# Mutations in a minibinder against 7,8-dihydroneopterin aldolase

Target, 7,8-dihydroneopterin aldolase from Actinomycetes: MDKIILTGISAVGFHGVHDFERKNGQSFSVDVEIGLDLSKAGKNDELNQTIDYSLVVGMVINILTGPPVNLIEKVAELISEDILKNFMQAKSVSVVIHKPEAPVGAQILDVAVRIERVR

Starting binder: SILAKYFNKYLEAVEAEGGKLSREELNEIMNKYRDLFKKELEKEGYSSQEVIAEQNAFYLLYQAFAMAYLAAQ

Backbone model:
Amino acid sequence: MDKIILTGISAVGFHGVHDFERKNGQSFSVDVEIGLDLSKAGKNDELNQTIDYSLVVGMVINILTGPPVNLIEKVAELISEDILKNFMQAKSVSVVIHKPEAPVGAQILDVAVRIERVR
Amino acid sequence: SILAKYFNKYLEAVEAEGGKLSREELNEIMNKYRDLFKKELEKEGYSSQEVIAEQNAFYLLYQAFAMAYLAAQ
């Protein structure tokens, strides 16, 4: 299945369970893959035959910078739900959210969650 | 424009706080006015994709403002 691929959508957000996360914020980044048939848009050069990825970027940033939640799993769920709700052409969505500054009590390069949802 | 109206309301709310606001406080006020903006757009008949585009424009204005505001601290 063809995919629209967006990599490294980043913003400072306040998601997390700790007070200092809620007060200070931290950088999150998101990778999105949206499954849909791109053959018609590629043939006809028509924007209405694809998903406008600038709207997807804005939607992801809106959630990353939005009201804080506890879990990055919830952030990923909100992103996937909004994509499927607002872009009926999407057949599937894959979301990876990265929280490299997660306070896990040890030195670690990254913490990430991947989810996949289908229509 | 509805965008200008609601971004001006955000700026007025920040000014009314009278002090130096943290990044968290700027973001909380931004969320409030971005949500009120969304509700007004929906009441005016904007589609959900049009609302997303308008909220993206709101965030870009916020980002430029917040960067300058925090740098001036």

Nothing here was measured; every structure and outcome is a computed prediction.

## Step 1: E24Q+S48L

E24Q+S48L left predicted affinity about level with the starting design, which remained the reference. On binder helix 2, E24 had rested against target F14 and K23, whereas Q24 met R22 and K23. On helix 3, L48 replaced a hydrogen bond to target N86 with packing against N86 and F87. Elsewhere, binder N27 and N31 lost their bonds to the target T65 backbone, R34 moved its backbone bond from target N62 to T65, and I52 reached target G58. Gains and losses may have cancelled.

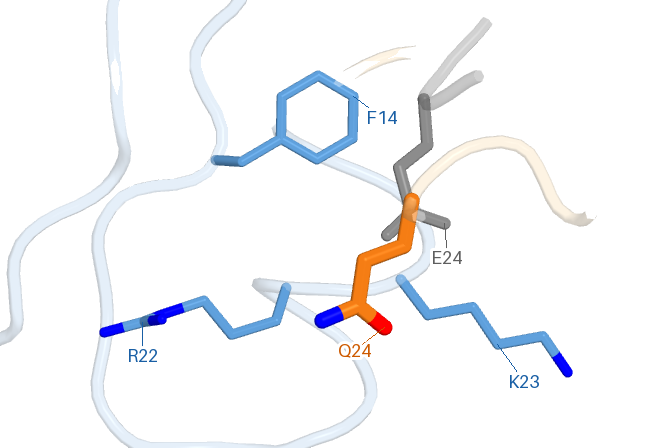
E24Q, with the old side chain in gray, the new one in orange and target F14, R22 and K23 in blue. Only one of the repeated predictions is pictured each time, with dashes for its possible hydrogen bonds; the text goes by what most predictions agree on, which may be fewer bonds.

## Step 2: N31Q+Q55M

With N31Q+Q55M, predicted affinity was much lower. Binder N31, on helix 2, had hydrogen-bonded to the target T65 backbone and lain against G66, where a target helix gives way to a loop. Binder Q55, on helix 3, had only grazed target N62. The variant could not be placed reliably. Glutamine's longer reach may have misaligned the amide, but the mutations were not separated.

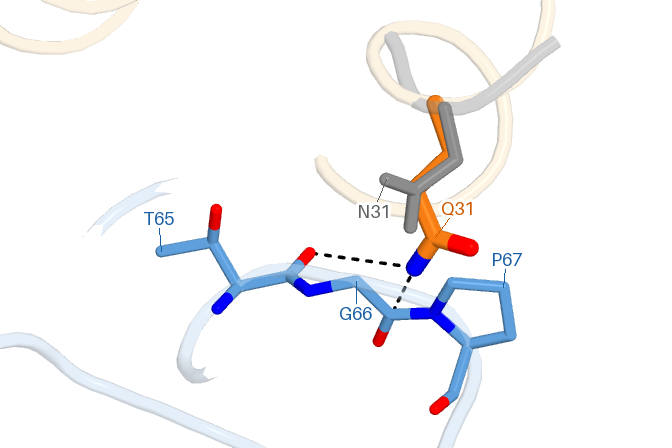
N31Q beside target T65, G66 and P67.

## Step 3: N31D

N31D alone was predicted to be severely damaging, and no dependable binding mode emerged. Aspartate has nearly the shape of asparagine but is charged and lacks its hydrogen-bond donor. The target backbone at T65 probably needed that donor, since a carbonyl oxygen is a poor partner for a carboxylate.

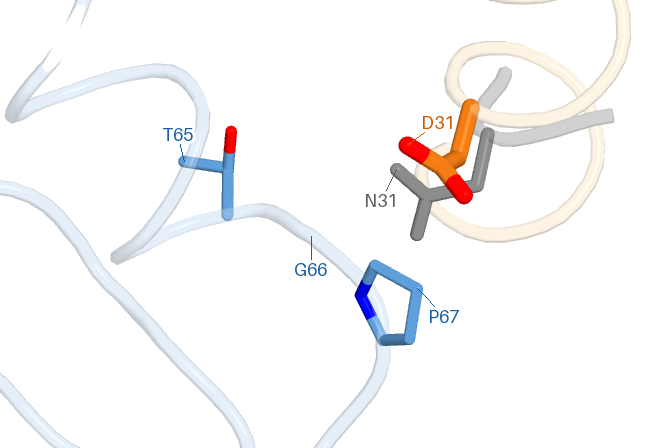
N31D with target T65, G66 and P67.

## Step 4: Q49K

Q49K was expected to reduce affinity sharply. On binder helix 3, Q49 had lain against target L55 and F87 while hydrogen-bonding to the N86 backbone. The lysine variant's position on the target was uncertain. A neutral amide plausibly suited this partly hydrophobic spot better than a charge, which is costly to remove from water.

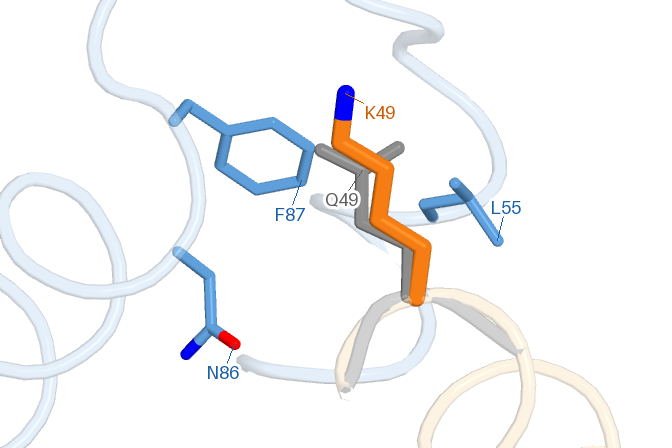
Q49K near target L55, N86 and F87.

## Step 5: Q49M+Y59W

Predicted affinity was far lower for Q49M+Y59W, whose contacts could not be assigned. Methionine could in principle cover target L55 and F87, but could not reproduce glutamine's bond to the N86 backbone. Further along binder helix 3, Y59 had leaned on target I61 and T65, where tryptophan may have been too bulky. Either mutation could have been responsible.

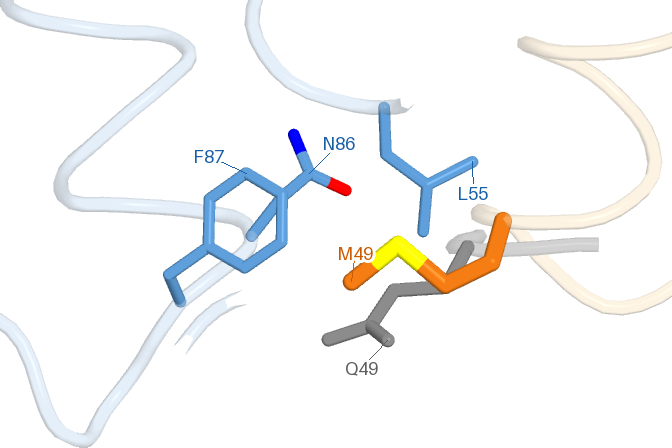
Q49M alongside target L55, N86 and F87.

## Step 6: R34Y+N56F

R34Y+N56F was predicted to be highly damaging. From binder helix 2, R34 had hydrogen-bonded to the side chains of target N62 and T65 and to the N62 backbone, a network that tyrosine's hydroxyl could hardly replace. Binder N56, on helix 3, had sat against target G58. No trustworthy complex resulted, and this pair did not reveal the effect of N56F itself.

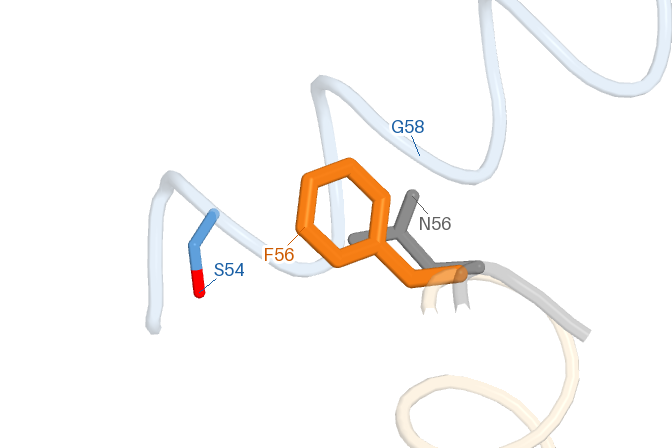
N56F laid onto the earlier design's pose, with target S54 and G58.

## Step 7: N56V+Y59R

A large reduction in affinity was expected from N56V+Y59R, and the binding geometry was unresolved. Opposite target G58, the binder gained a β-branched valine, which helices generally disfavor. Opposite target I61 and T65, it exchanged an aromatic ring for a flexible, charged chain. Both were plausible costs, though neither was isolated.

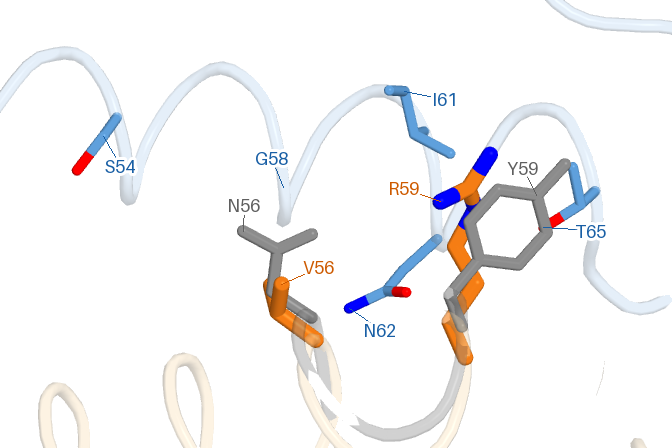
N56V+Y59R with target S54, G58, I61, N62 and T65.

## Step 8: R34S+Q49W

For R34S+Q49W, predicted affinity was much lower, with no credible placement of the binder. Serine was probably too short to reach target N62 and T65, while tryptophan put a large ring where an amide had bonded to the target N86 backbone. Polar anchors on both binder helices were thus altered together.

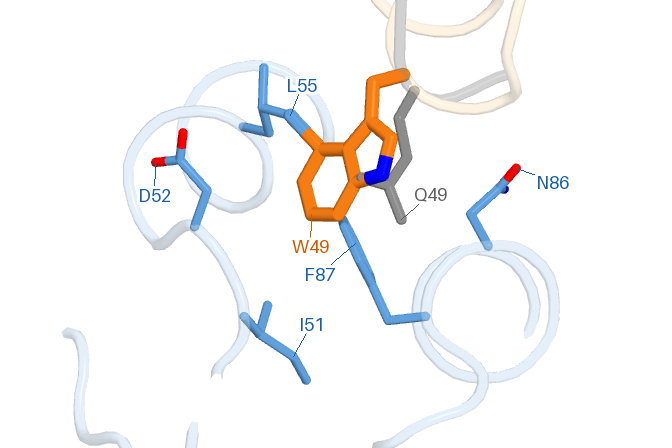
Q49W with target I51, D52, L55, N86 and F87.

## Step 9: N27A+R34K

N27A+R34K was expected to reduce affinity greatly. Binder N27, on helix 2, had touched target F14 and bonded to the T65 backbone, a bond that alanine's side chain cannot make. Lysine kept the charge of binder R34 but lost its branched array of donors. The modelled complex was too uncertain to show which loss mattered.

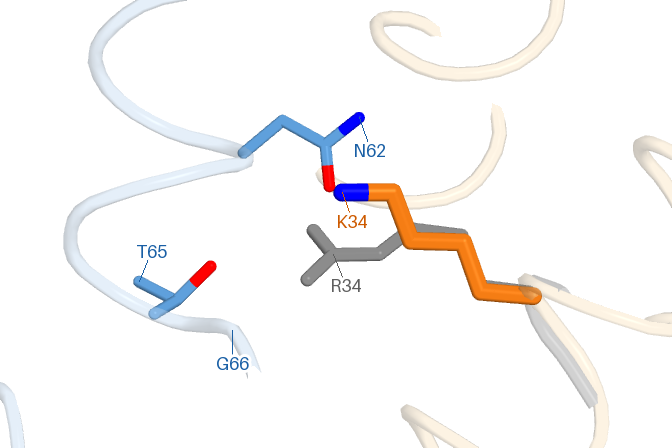
R34K superimposed on the earlier design's pose, near target N62, T65 and G66.

## Step 10: S48T+Q55I

Predicted affinity fell far below the reference with S48T+Q55I, and no clear binding mode remained. The old contacts explained little: threonine retained a hydroxyl for target N86, and binder Q55 had hardly met target N62. Adding two β-branched residues may have strained helix 3.

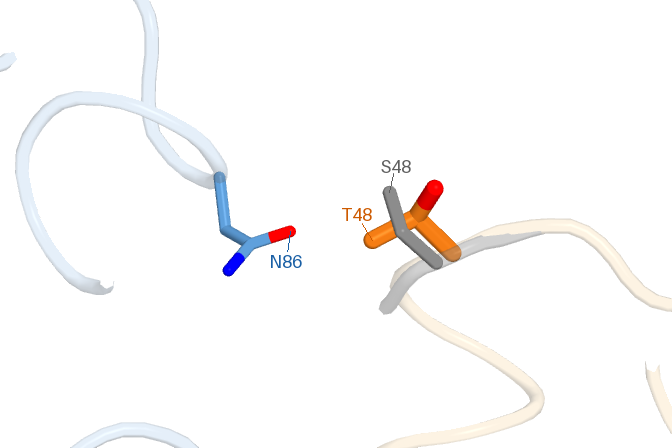
S48T next to target N86.

## Step 11: E24I+Q49K

E24I+Q49K was predicted to be very damaging. Whether isoleucine could keep the contacts of binder E24 with target F14 and K23 was unclear, because the complex was poorly defined. Q49K alone had caused a large predicted loss in step 4, so this result said little about position 24.

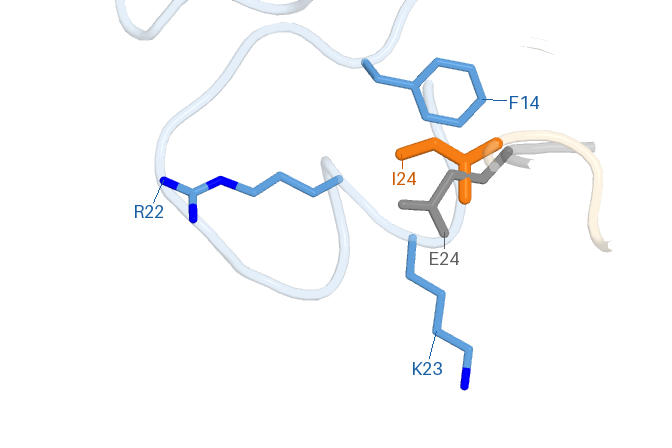
E24I beside target F14, R22 and K23.

## Step 12: R34K

On its own, R34K gave much lower predicted affinity and no settled interface, enough to account for step 9 without N27A. Positive charge was evidently insufficient. Arginine's reach and flat guanidinium group probably let it bridge target N62 and T65 in a way that lysine's amine could not.

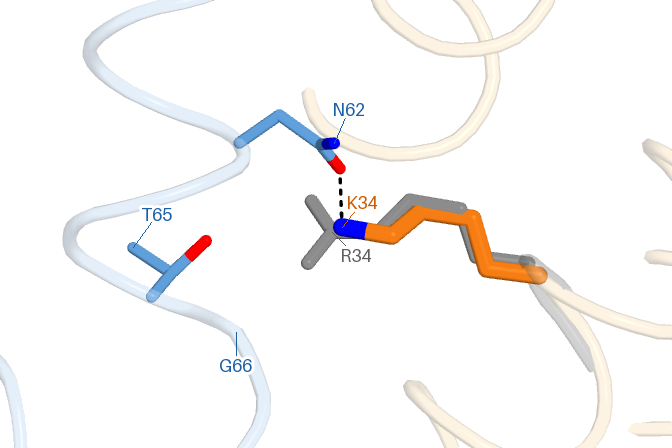
R34K with target N62, T65 and G66.

## Step 13: E24F+N31H

E24F+N31H was expected to reduce affinity. Phenylalanine offered a ring near target F14, while histidine replaced the amide that had bonded to the target T65 backbone. The new contacts could not be read with confidence. Step 3 made binder position 31 the likelier cause, without clearing E24F.

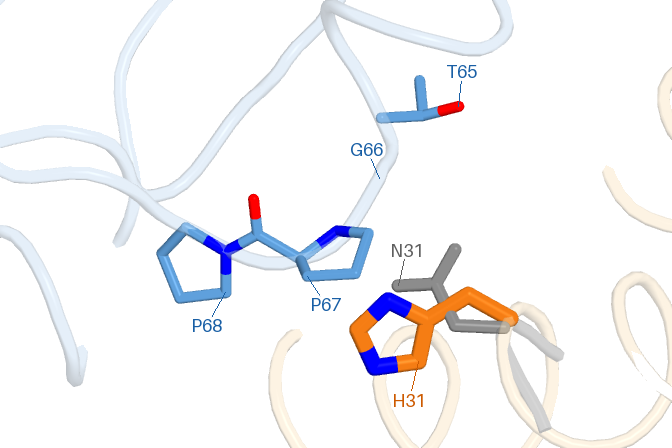
N31H near target T65, G66, P67 and P68.

## Step 14: R34L

Predicted affinity was far lower with R34L, and the binder found no convincing position. Leucine suits a helix, but its side chain cannot hydrogen-bond to target N62 or T65. Together with R34K, this suggested that the site depended on arginine's particular arrangement of donors.

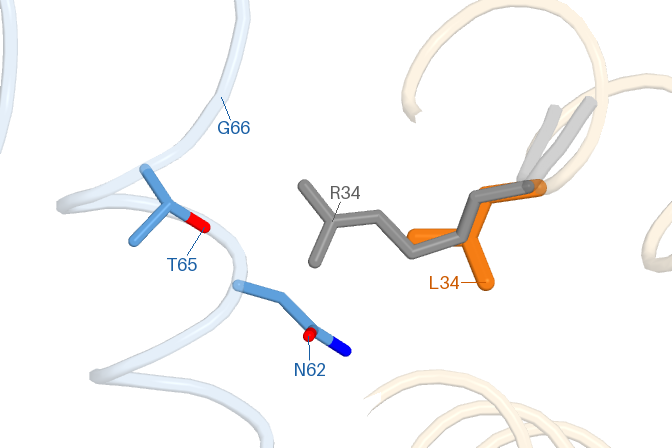
R34L alongside target N62, T65 and G66.

## Step 15: S48G

S48G was predicted to be advantageous, and the variant became the reference. Binder S48 had hydrogen-bonded to target N86, which G48 merely brushed, so the contacts did not explain the gain. Glycine may have eased the fit near the start of helix 3. As step 1 had hinted, the serine's bond appeared dispensable.

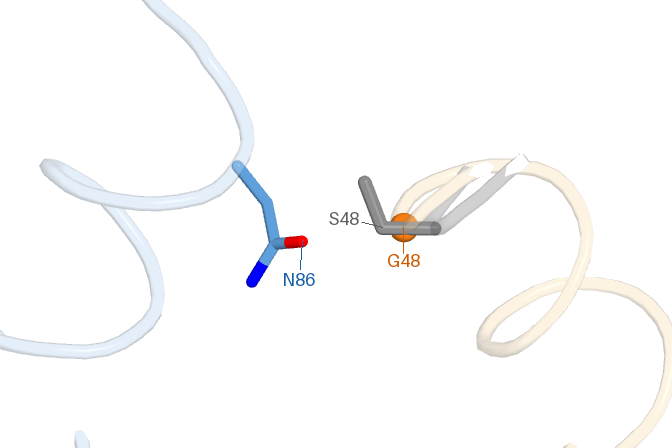
S48G beside target N86.

## Step 16: Q55K

Q55K lowered predicted affinity relative to the S48G reference and was not kept. Binder K55 settled against target N62, which glutamine had only skimmed, and binder N56 gained a hydrogen bond to the same residue. These added contacts did not account for the loss; partial burial of the charge was one possible cost.

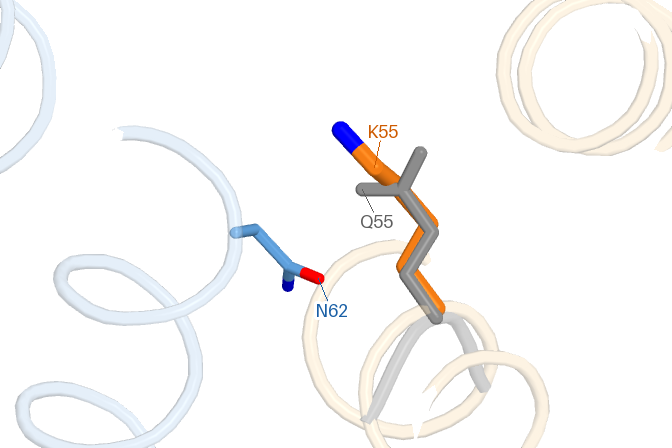
Q55K with target N62.

## Step 17: Q49M+N56D

Q49M+N56D was predicted to be strongly damaging, leaving the interface undetermined. As in step 5, methionine removed the amide that bonded to the target N86 backbone. Aspartate brought a charge opposite target G58, which has no side chain to complement it. Both Q49M variants fared badly, but each carried another mutation.

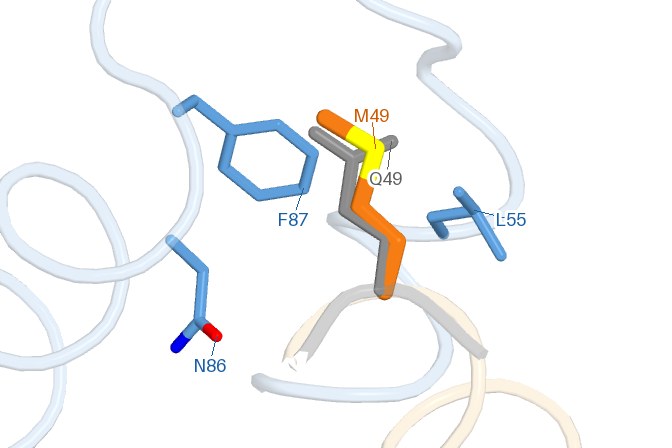
Q49M near target L55, N86 and F87.

## Step 18: E24Y+N56F

E24Y+N56F was expected to enhance affinity, and both mutations joined S48G in the reference. Binder Y24 lay against target F14 and R22, where glutamate had met F14 and K23. Binder F56 kept the contact with target G58 and extended it to I61, plausibly because glycine left room for a ring on the helix surface. Neither mutation could be credited alone, but the result pointed to R34Y as the main problem in step 6.

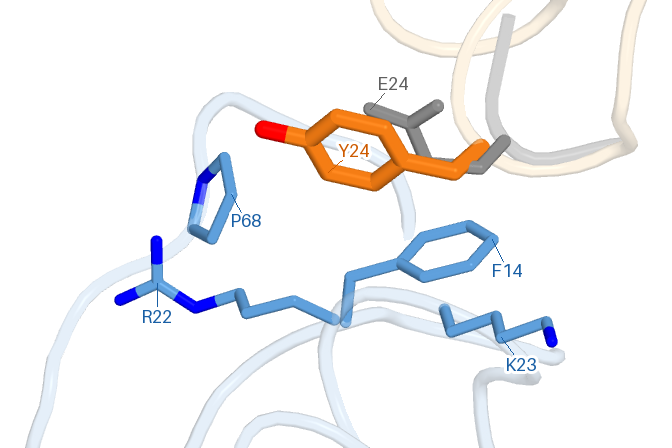
E24Y with target F14, R22, K23 and P68.

## Step 19: R23Y+Y24G

Predicted affinity was higher with R23Y+Y24G, and the pair was carried forward. On binder helix 2, R23 had contacted target F14, whereas Y23 covered both F14 and the strand residue V12. Binder G24 gave up tyrosine's packing but formed a main-chain hydrogen bond with the backbone of target K23. Binder N31 also gained a bond to the target G66 backbone, and the backbone of binder F56 one to target N62. Moving the ring and removing its neighbor's side chain may together have allowed a closer approach.

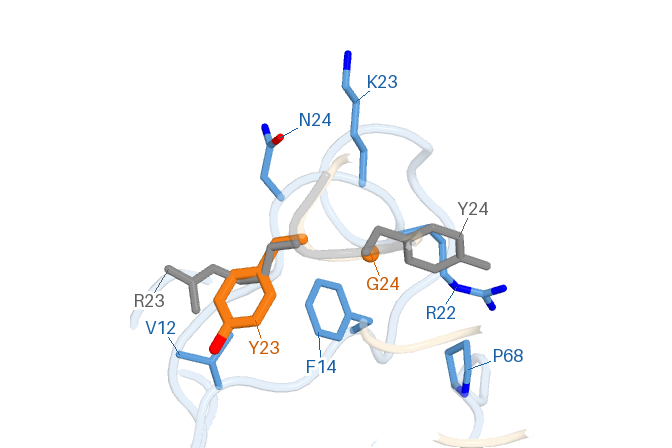
R23Y+Y24G with target V12, F14, R22, K23, N24 and P68.

## The design with R23Y+E24G+S48G+N56F

The best design came from step 19, with a confidently modelled interface and far higher predicted affinity than the start.

Final binder: SILAKYFNKYLEAVEAEGGKLSYGELNEIMNKYRDLFKKELEKEGYSGQEVIAEQFAFYLLYQAFAMAYLAAQ

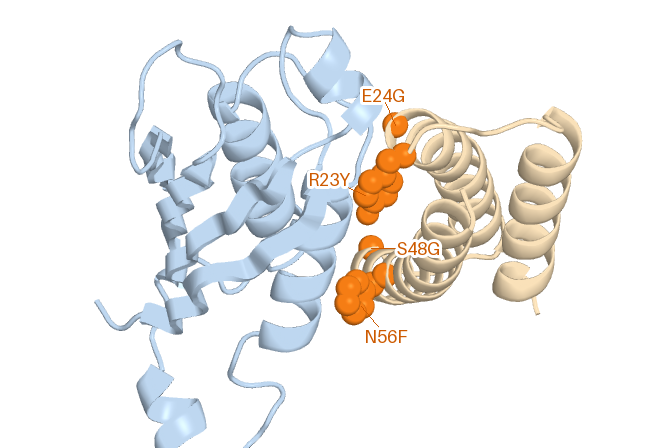
The whole final complex, with the target in pale blue, the binder in pale orange and side chains that differ from the start as orange spheres.

## What this target wants from a binder

The predictions favored keeping three polar anchors on the binder: arginine at 34 for target N62 and T65, asparagine at 31 for the target backbone at T65 and G66, and glutamine at 49 for target L55, F87 and the N86 backbone. Binder N27, against target F14 and T65, and Y59, against target I61 and T65, also stayed in the interface, though neither was mutated alone.

Around these anchors, the favored design placed aromatic rings on hydrophobic surface, with binder Y23 over target V12 and F14, and binder F56 over target G58 and I61. It carried glycine at 24, facing target K23, and at 48, near target N86. Of these mutations, only S48G was shown to help by itself.

The predictions argued against lysine or leucine at binder position 34, aspartate at 31 and lysine at 49 or 55. Similar shape or charge did not make a replacement safe at the anchors, and extra contacts did not guarantee higher predicted affinity.